User: How can a binder grip a site made of a largely nonpolar strand, with backbone groups to satisfy and charged side chains nearby? The target is a FeoA-like domain protein from Gemmatimonadota, and the binder is a nanobody.

Target: MRLPPFLKRLFGRTPRPAAGPSPCDSCPLAACAAGSRATVLCIVCPAHDAHRLRTLGLFEGVTVGVVDTRSGLVLDVRGSRLALGAAIAAGITVQPLRA

Starting nanobody: QVQLVESGGGLVQAGDSLRLSCAASGRTSSIHLMAWFRQAPGKEREFVAAIISISGVTYYADSVRGRFTISKDNAKNTVNLRMNSLKSEDTAIYYCAAAPPGGIVSKEEEEDYDYWGQGTQVTVSS

This is the structural model for those sequences.
């Protein structure tokens, strides 16, 4: 038997910041404008991609910059540029940051 | 604190269409991903389709792509599965499932879903 969902929640994600805005403030990563920054809330992906995304620095709680949306989605992840394919980008939900 | 109730199952003939509904109640703001799974007699439960609540992005198992359509009714907190061109192989108990926001969720893994309905039987006769 694999880890129960409750334990997976404790091990598989970071706690959200205290009492932020409701889920209504979240949006798909692909909808963010170039030049904006956002914090990753959730990633829905195939099981085989989960470890690879974490290795690239992409996981719940990380803040990313949206660099370019015209030739595909390019992110700044902790100072490194990361180009995402459309399928992976579609599964990422973020909370945009305010200045 | 989320409750899921499936409806719309029944007996149909091969080639027919059927529409399943899943009504969510309780703390529905705790739902990020909703999915349908199915379990045929003597087989393991398998992924059918999923939809991300906020974006409307959809996913399908290969066995149903092109025949089934998952959609969300924003006004009623319901997720629907329209099943066209049904085959005898689609005979199963269909379960609605939901996962909260946070972390990385593997859409095909039933262990990643916190909330489950009781299931509704779909039987496709030849």
């Amino acid at each position: 038997m694999r880890l129960p969902p409750f334990l997976k929640r404790l091990f598989g994600r970071t706690p959200r910041p205290a009492a932020g805005p409701s889920p209504c403030d979240s949006c798909p990563l692909a909808a963010c404008a170039a030049g904006s920054r956002a914090t990753v809330l959730c990633i829905v992906c195939p099981a085989h991609d989960a470890h690879r995304l974490r290795t690239l620095g992409l996981f719940e709680g990380v803040t990313v910059g949206v660099v370019d949306t015209r030739s595909g989605l390019v992110l700044d992840v902790r100072g490194s540029r990361l180009a995402l394919g459309a399928a992976i980008a579609a599964g990422i939900t973020v909370q945009p940051l305010r200045a | 604190q989320v409750q899921l109730v499936e409806s719309g199952g029944g007996l149909v003939q091969a080639g027919d269409s059927l529409r399943l509904s899943c009504a969510a109640s309780g703390r529905t703001s705790s739902i990020h991903l909703m999915a349908w799974f199915r379990q045929a007699p003597g087989k393991e439960r398998e992924f059918v389709a999923a939809i991300i609540s906020i974006s409307g992005v959809t996913y399908y198992a290969d066995s149903v792509r092109g025949r089934f359509t998952i959609s969300k009714d924003n006004a009623k907190n319901t997720v629907n599965l329209r099943m066209n061109s049904l085959k005898s192989e689609d005979t199963a108990i269909y379960y609605c499932a939901a996962a909260p926001p946070g972390g990385i969720v593997s859409k095909e893994e039933e262990e990643d879903y916190d909330y489950w309905g009781q299931g509704t039987q779909v039987t496709v006769s030849s």

Advisor: It has to balance shape, hydrogen bonding and charge. All structures and binding changes here are computed predictions, not lab measurements. Numbering runs sequentially along each chain, without an antibody scheme.

User: In the binder's CDR3, Val105 makes backbone hydrogen bonds with the target's Ile43 and Cys45. Assuming V105I were built, would it beat the starting design?

Advisor: Most likely yes, by a wide predicted margin. Ile105 keeps those bonds and packs against the target's Cys42 and Val44. Its extra carbon probably fills space while preserving the beta-branching that suits a strand. It becomes the best design so far.

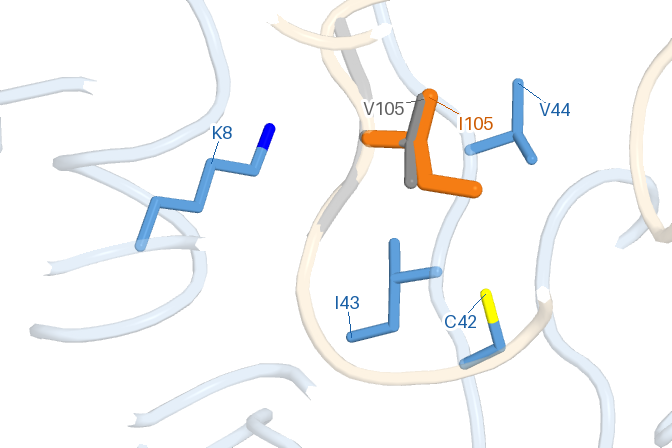
V105I beside the target's Cys42, Ile43 and Val44, with the old side chain gray, the new one orange and target residues blue. Throughout, dashed lines are the polar contacts of just the one model drawn; a bond that most other predictions lack is treated as absent in the text.

User: CDR3's Lys107 lies against the target's Cys45 and Pro46, bonding to the Cys45 backbone. If we make K107L, do we lose affinity?

Advisor: Yes, predicted affinity falls. The binder docks differently, with Leu107 at the target's Arg81 and Ala83. Leucine may lack the reach to cover the original patch.

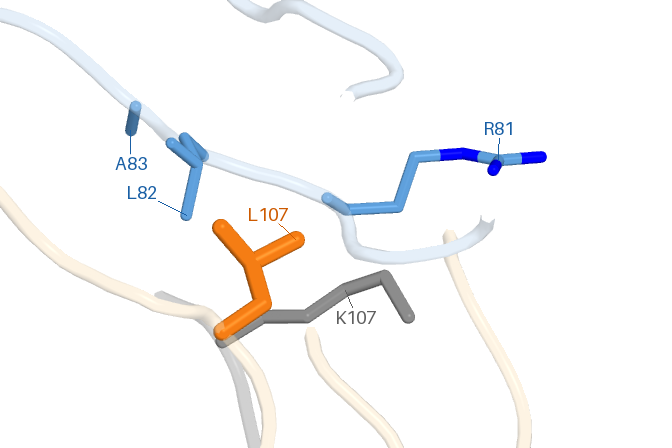
K107L near the target's Arg81, Leu82 and Ala83, with the binders superposed.

User: CDR3's Gly103 pairs with the backbone of the target's Ile43. Does G103D help or hurt?

Advisor: It hurts, in the prediction. Asp103 keeps that pairing, forms a salt bridge with the target's Arg54 and bonds to its Glu60 backbone. The contacts don't explain the loss; perhaps the loop needs glycine's flexibility.

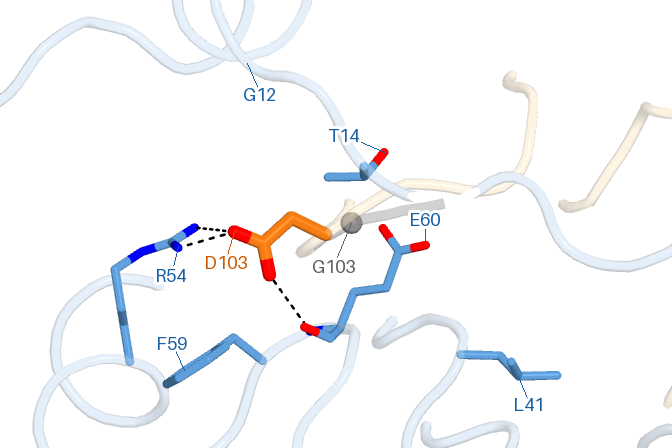
G103D near the target's Arg54, Phe59 and Glu60.

User: CDR3's Ile104 touches the target's Ile43, Ala50 and Arg54, while Ile105 covers Cys42 and Val44. Does I104V/I105M hurt binding?

Advisor: Yes, predicted binding suffers badly. Val104 keeps its partners and adds the target's Phe59, but Met105 loses Cys42. Unbranched methionine may fit poorly, though either change could be responsible.

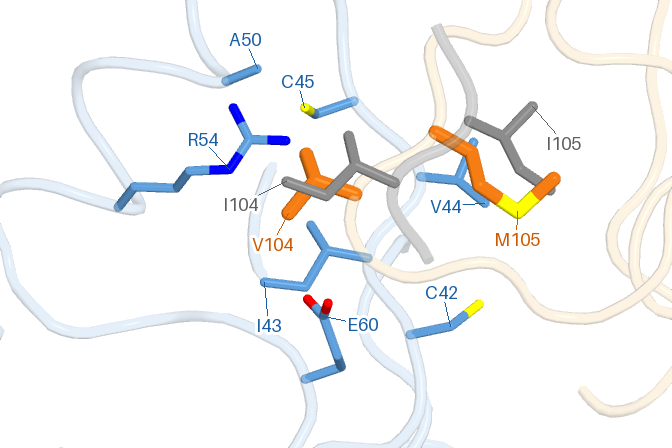
I104V/I105M among the target's Cys42, Ile43, Val44, Ala50 and Arg54.

User: Next to Lys107, the binder's Glu108 touches the target's Pro46 and bonds to its Ala47 backbone. Would K107Y/E108D beat the best design so far?

Advisor: Most likely, yes; it is predicted to bind better and is carried forward. Tyr107 keeps lysine's contacts and adds the target's Val44, while Asp108 retains the Ala47 bond. Salt bridges to the target's Lys8 and Arg13 disappear. The ring's broad face plausibly helps, but the two changes can't be separated.

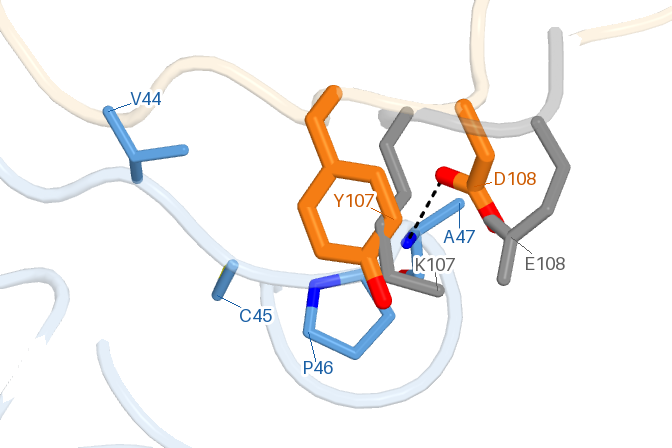
K107Y/E108D along the target's Val44, Cys45, Pro46 and Ala47.

User: CDR3's Pro101 grazes the target's Cys42; the binder's Ser53 and Asp114 have no lasting contacts. If we make S53R/P101L/D114P, do we lose affinity?

Advisor: No, we gain predicted affinity, and all three changes are kept. Leu101 settles against Cys42, while Arg53 and Pro114 hold no stable partner. That suggests added nonpolar packing, although this variant alone cannot assign credit.

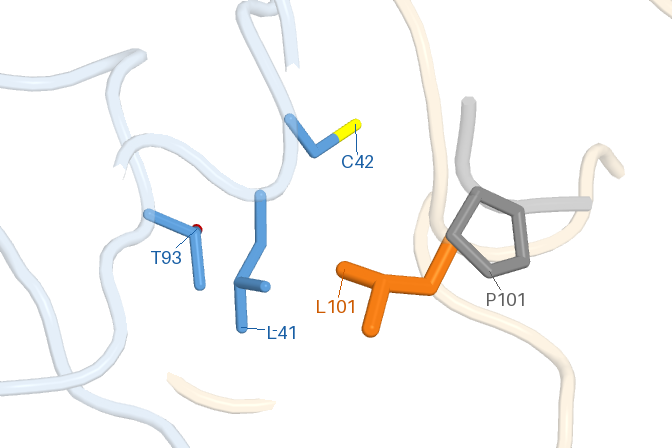
P101L beside the target's Leu41, Cys42 and Thr93.

User: CDR3's Gly102 brushes the target's Leu41, Cys42 and Glu60. Does G102R help or hurt?

Advisor: It is predicted to hurt. The binder shifts to another pose, where Arg102 finds no consistent partner. The original arrangement may leave little room for a side chain.

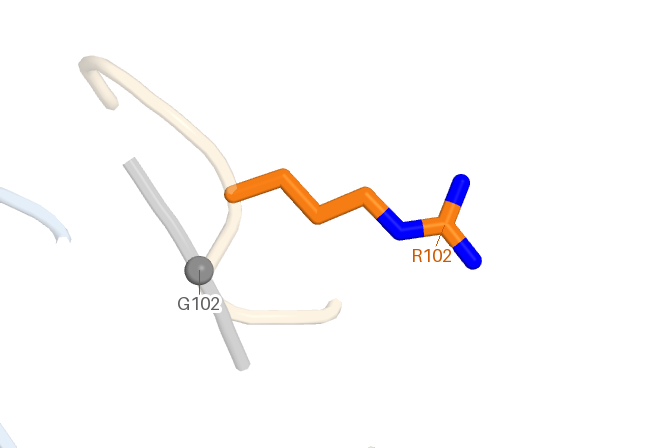
G102R, with the binders superposed and no target residue close enough to draw.

User: The binder's Leu101 rests on the target's Cys42. Does reverting it with L101P hurt binding?

Advisor: Yes, modelled binding weakens. Proline only skims Cys42, and the binder's His32 loses its hydrogen bond to the target's Thr93. This isolates a benefit of leucine, probably its reach across Cys42.

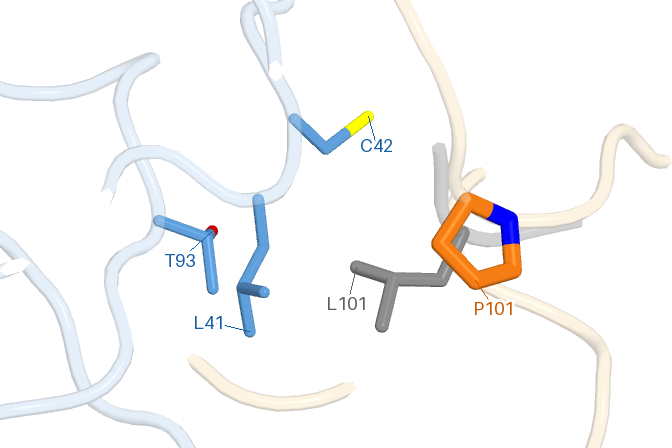
L101P beside the target's Leu41, Cys42 and Thr93.

User: The binder's Ile105 sits over the target's Cys42 and Val44. Would I105F outdo the best design so far?

Advisor: Probably not; it is predicted to fall far short. Phe105 loses both packing contacts and the backbone bond to the target's Ile43, and the binder's Leu101 leaves Cys42. The ring seems too bulky for close strand pairing.

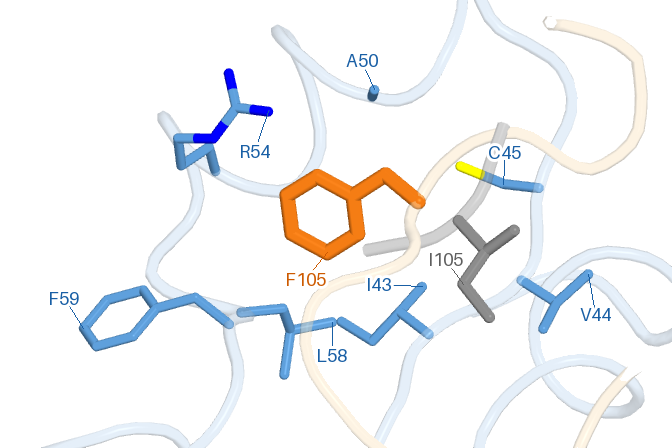
I105F near the target's Ile43, Val44 and Cys45.

User: CDR2's Ser55 just reaches the target's Pro28. If we change it along with Ile105, making S55A/I105A, do we lose affinity?

Advisor: Yes, predicted affinity drops steeply. Ala55 packs against Pro28, and Ala105 keeps its backbone bonds but loses the target's Cys42 and Val44. Missing bulk at 105 is the likelier cause, though it isn't isolated.

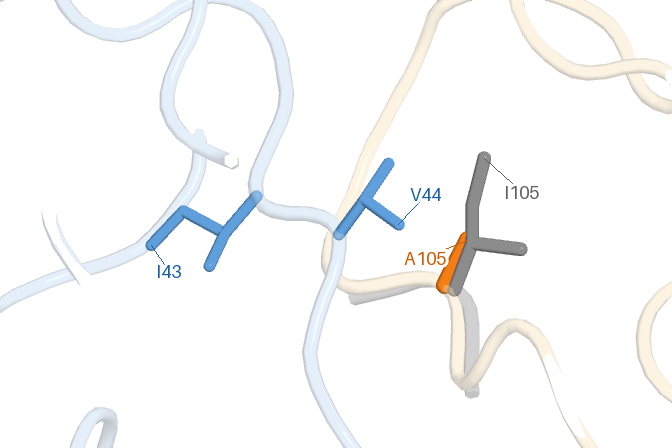
I105A near the target's Ile43 and Val44, with the binders superposed.

User: CDR2's Ile54 grazes the target's Ser26 and Thr93, and the binder's Gly102 lies near Glu60. Does I54W/G102E help or hurt?

Advisor: It hurts greatly, by prediction. Trp54 packs against Thr93, while Glu102 makes only glancing contacts. As with arginine, a side chain at 102 may disturb the loop, but tryptophan could share the blame.

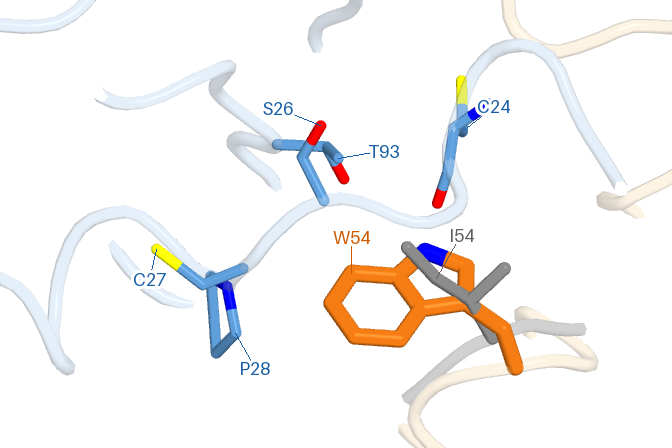
I54W near the target's Ser26, Pro28 and Thr93, with the binders superposed.

User: CDR2's Ile52 touches the target's Val44, and the binder's Leu101 covers Cys42. Does I52L/L101V hurt binding?

Advisor: Yes, computed binding declines. Both new residues keep the same partners, so the contacts offer no explanation; a subtler mismatch of shape is possible.

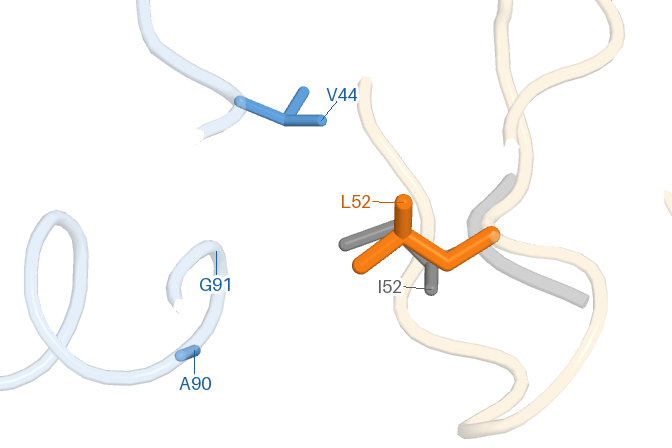
I52L near the target's Val44, Ala90 and Gly91.

User: The binder's Leu101 meets the target's Cys42, while Tyr107 and Asp108 span Val44 to Ala47. Assuming L101T/Y107V/D108V were built, would it beat the best design so far?

Advisor: Probably not; it is expected to do far worse. No reliable binding arrangement emerges. Losing leucine's reach, the ring and a hydrogen-bonding carboxylate together may remove too much support.

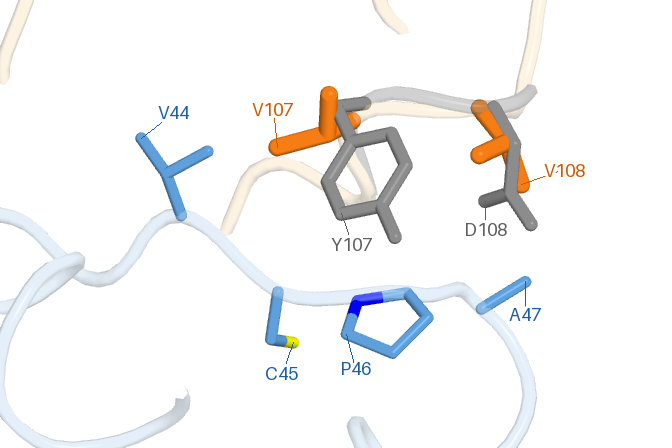
Y107V/D108V overlaid on the earlier pose, beside the target's Val44, Cys45, Pro46 and Ala47.

User: CDR3's Ser106 touches the target's Ala47. If we change it along with Leu101, making L101I/S106K, do we lose affinity?

Advisor: Yes, the predicted loss is large. The binder relocates, putting Ile101 on the target's Ala83 and Leu84, and Lys106 on its Leu56 and Leu82. Lysine may crowd the original site, but isoleucine's different branching could also matter.

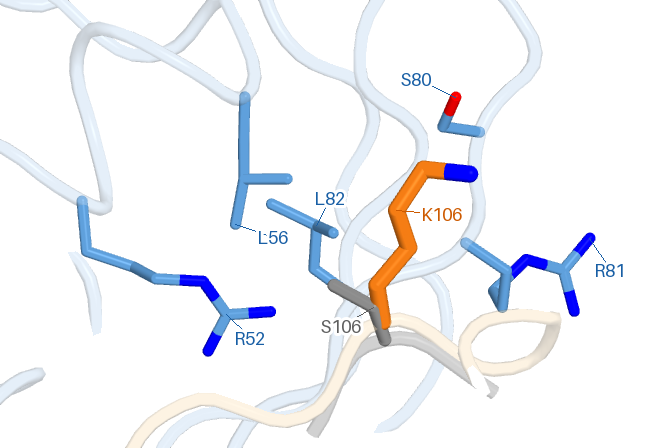
S106K near the target's Leu56 and Leu82, with the binders superposed.

User: The binder's Gly103 now bonds through its backbone to the target's Ile43 and Glu60. Does G103K help or hurt?

Advisor: Predicted binding is hurt. Lys103 keeps the Ile43 bond, but loses the one to Glu60 and forms no salt bridge. With both charges faring worse, the problem is probably having a side chain here.

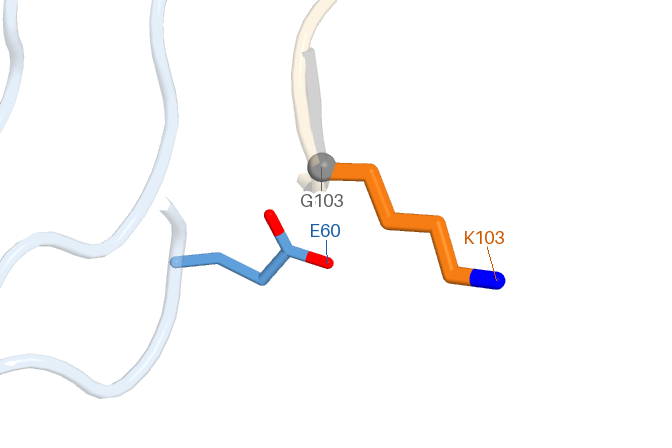
G103K near the target's Glu60, with the binders superposed.

User: The binder's Ile54 sits lightly by the target's Ser26, and Leu101 firmly on Cys42. Does I54Y/L101N hurt binding?

Advisor: Yes, severely in the prediction. Tyr54 packs against the target's Ser26 and Cys27 and bonds to the Ser26 backbone. Asn101 hardly reaches Cys42, and the binder's His32 loses its Thr93 bond. This resembles the proline reversion, suggesting lost packing at 101, though tyrosine may contribute.

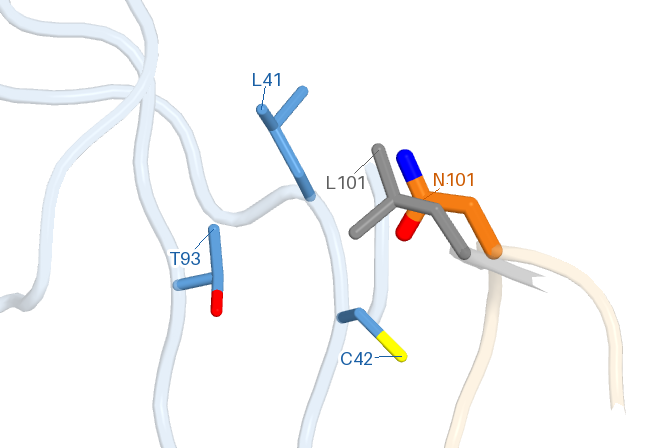
L101N beside the target's Leu41, Cys42 and Thr93.

User: CDR2's Tyr59 touches the target's Val44, while the binder's Gly103 and Ile105 pair with the strand. Would Y59L/G103Y/I105M beat the best design so far?

Advisor: Probably not; predicted binding is much poorer, with no dependable pose. Disturbing both strand-pairing positions is a plausible cause, but no single change can be blamed.

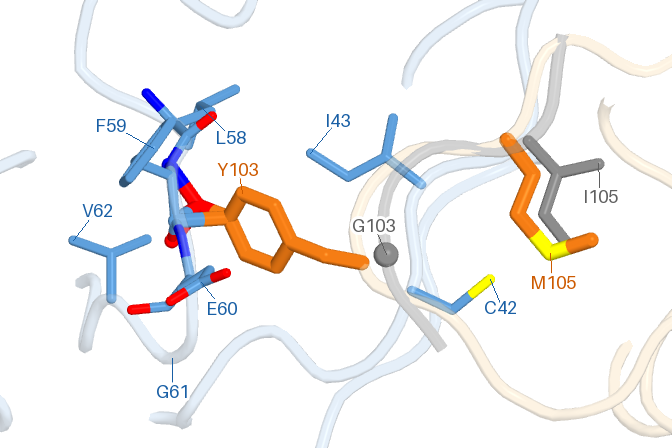
G103Y/I105M near the target's Cys42, Ile43, Phe59 and Glu60.

User: Gly103 has gained its bond to the target's Glu60 since aspartate was tried there. If we make G103D in this background, do we lose affinity?

Advisor: Yes, predicted affinity falls again. Asp103 forms the same salt bridge with the target's Arg54, but presses against negatively charged Glu60. Repulsion may add to the cost of giving up glycine.

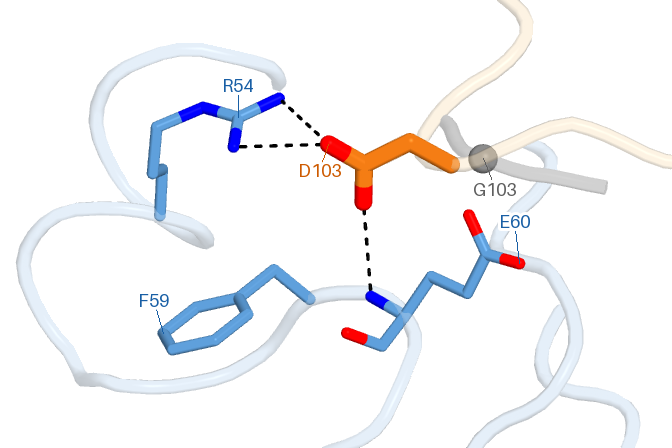
G103D beside the target's Arg54, Phe59 and Glu60.

User: The binder's Ile52 and Tyr59 both touch the target's Val44, and Asp108 bonds to its Ala47 backbone. Does I52L/Y59E/D108K help or hurt?

Advisor: It hurts heavily, in the model. The binder moves: Glu59 meets the target's Ser80 and Arg81, while Leu52 and Lys108 make only faint contacts. Weaker cover of Val44 and the charge reversal at 108 could both contribute.

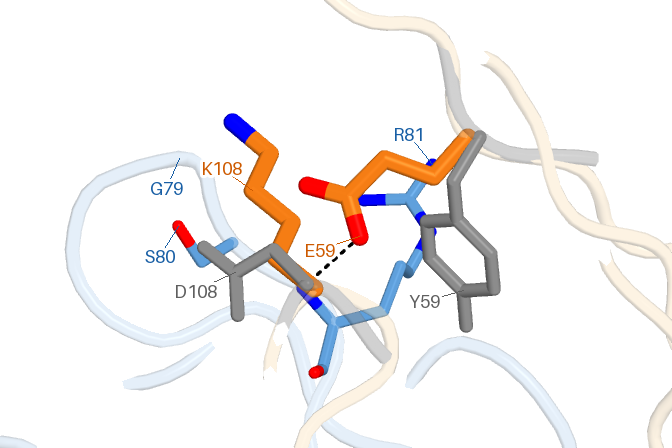
Y59E/D108K near the target's Gly79, Ser80 and Arg81, with the binders superposed.

User: Which design is best overall?

Advisor: The one carrying S53R/P101L/V105I/K107Y/E108D/D114P. It is predicted to bind far better than the start, through a confidently modelled interface.

Its sequence: QVQLVESGGGLVQAGDSLRLSCAASGRTSSIHLMAWFRQAPGKEREFVAAIIRISGVTYYADSVRGRFTISKDNAKNTVNLRMNSLKSEDTAIYYCAAAPLGGIISYDEEEDYPYWGQGTQVTVSS

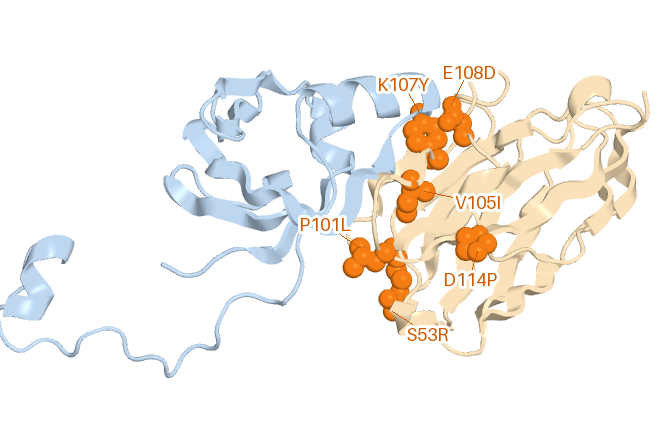
The whole complex, with the target pale blue, the binder pale orange and side chains that differ from the start as orange spheres.

User: What does this target want from a binder?

Advisor: The predictions favor a CDR3 whose positions 103, 105 and 107 pair with the target's backbone at Ile43 and Cys45, surrounded by closely fitting nonpolar side chains. The clearest preferences are isoleucine at 105, over Cys42 and Val44, leucine at 101, on Cys42, and glycine at 102 and 103.

Tyr107 along the target's Val44 to Pro46 and Asp108 at its Ala47 backbone are favored as a pair. The binder's Ile104 lies against the target's helix at Ala50 and Arg54, and small Ser106 against Ala47. Its Leu33, Ile52 and Tyr59 surround Val44, and His32 bonds to Thr93. These roles are less certain, since none of those residues is changed alone.

The predictions argue against smaller or bulkier side chains at 105, proline at 101, leucine at 107 and replacing either glycine, even to gain a salt bridge.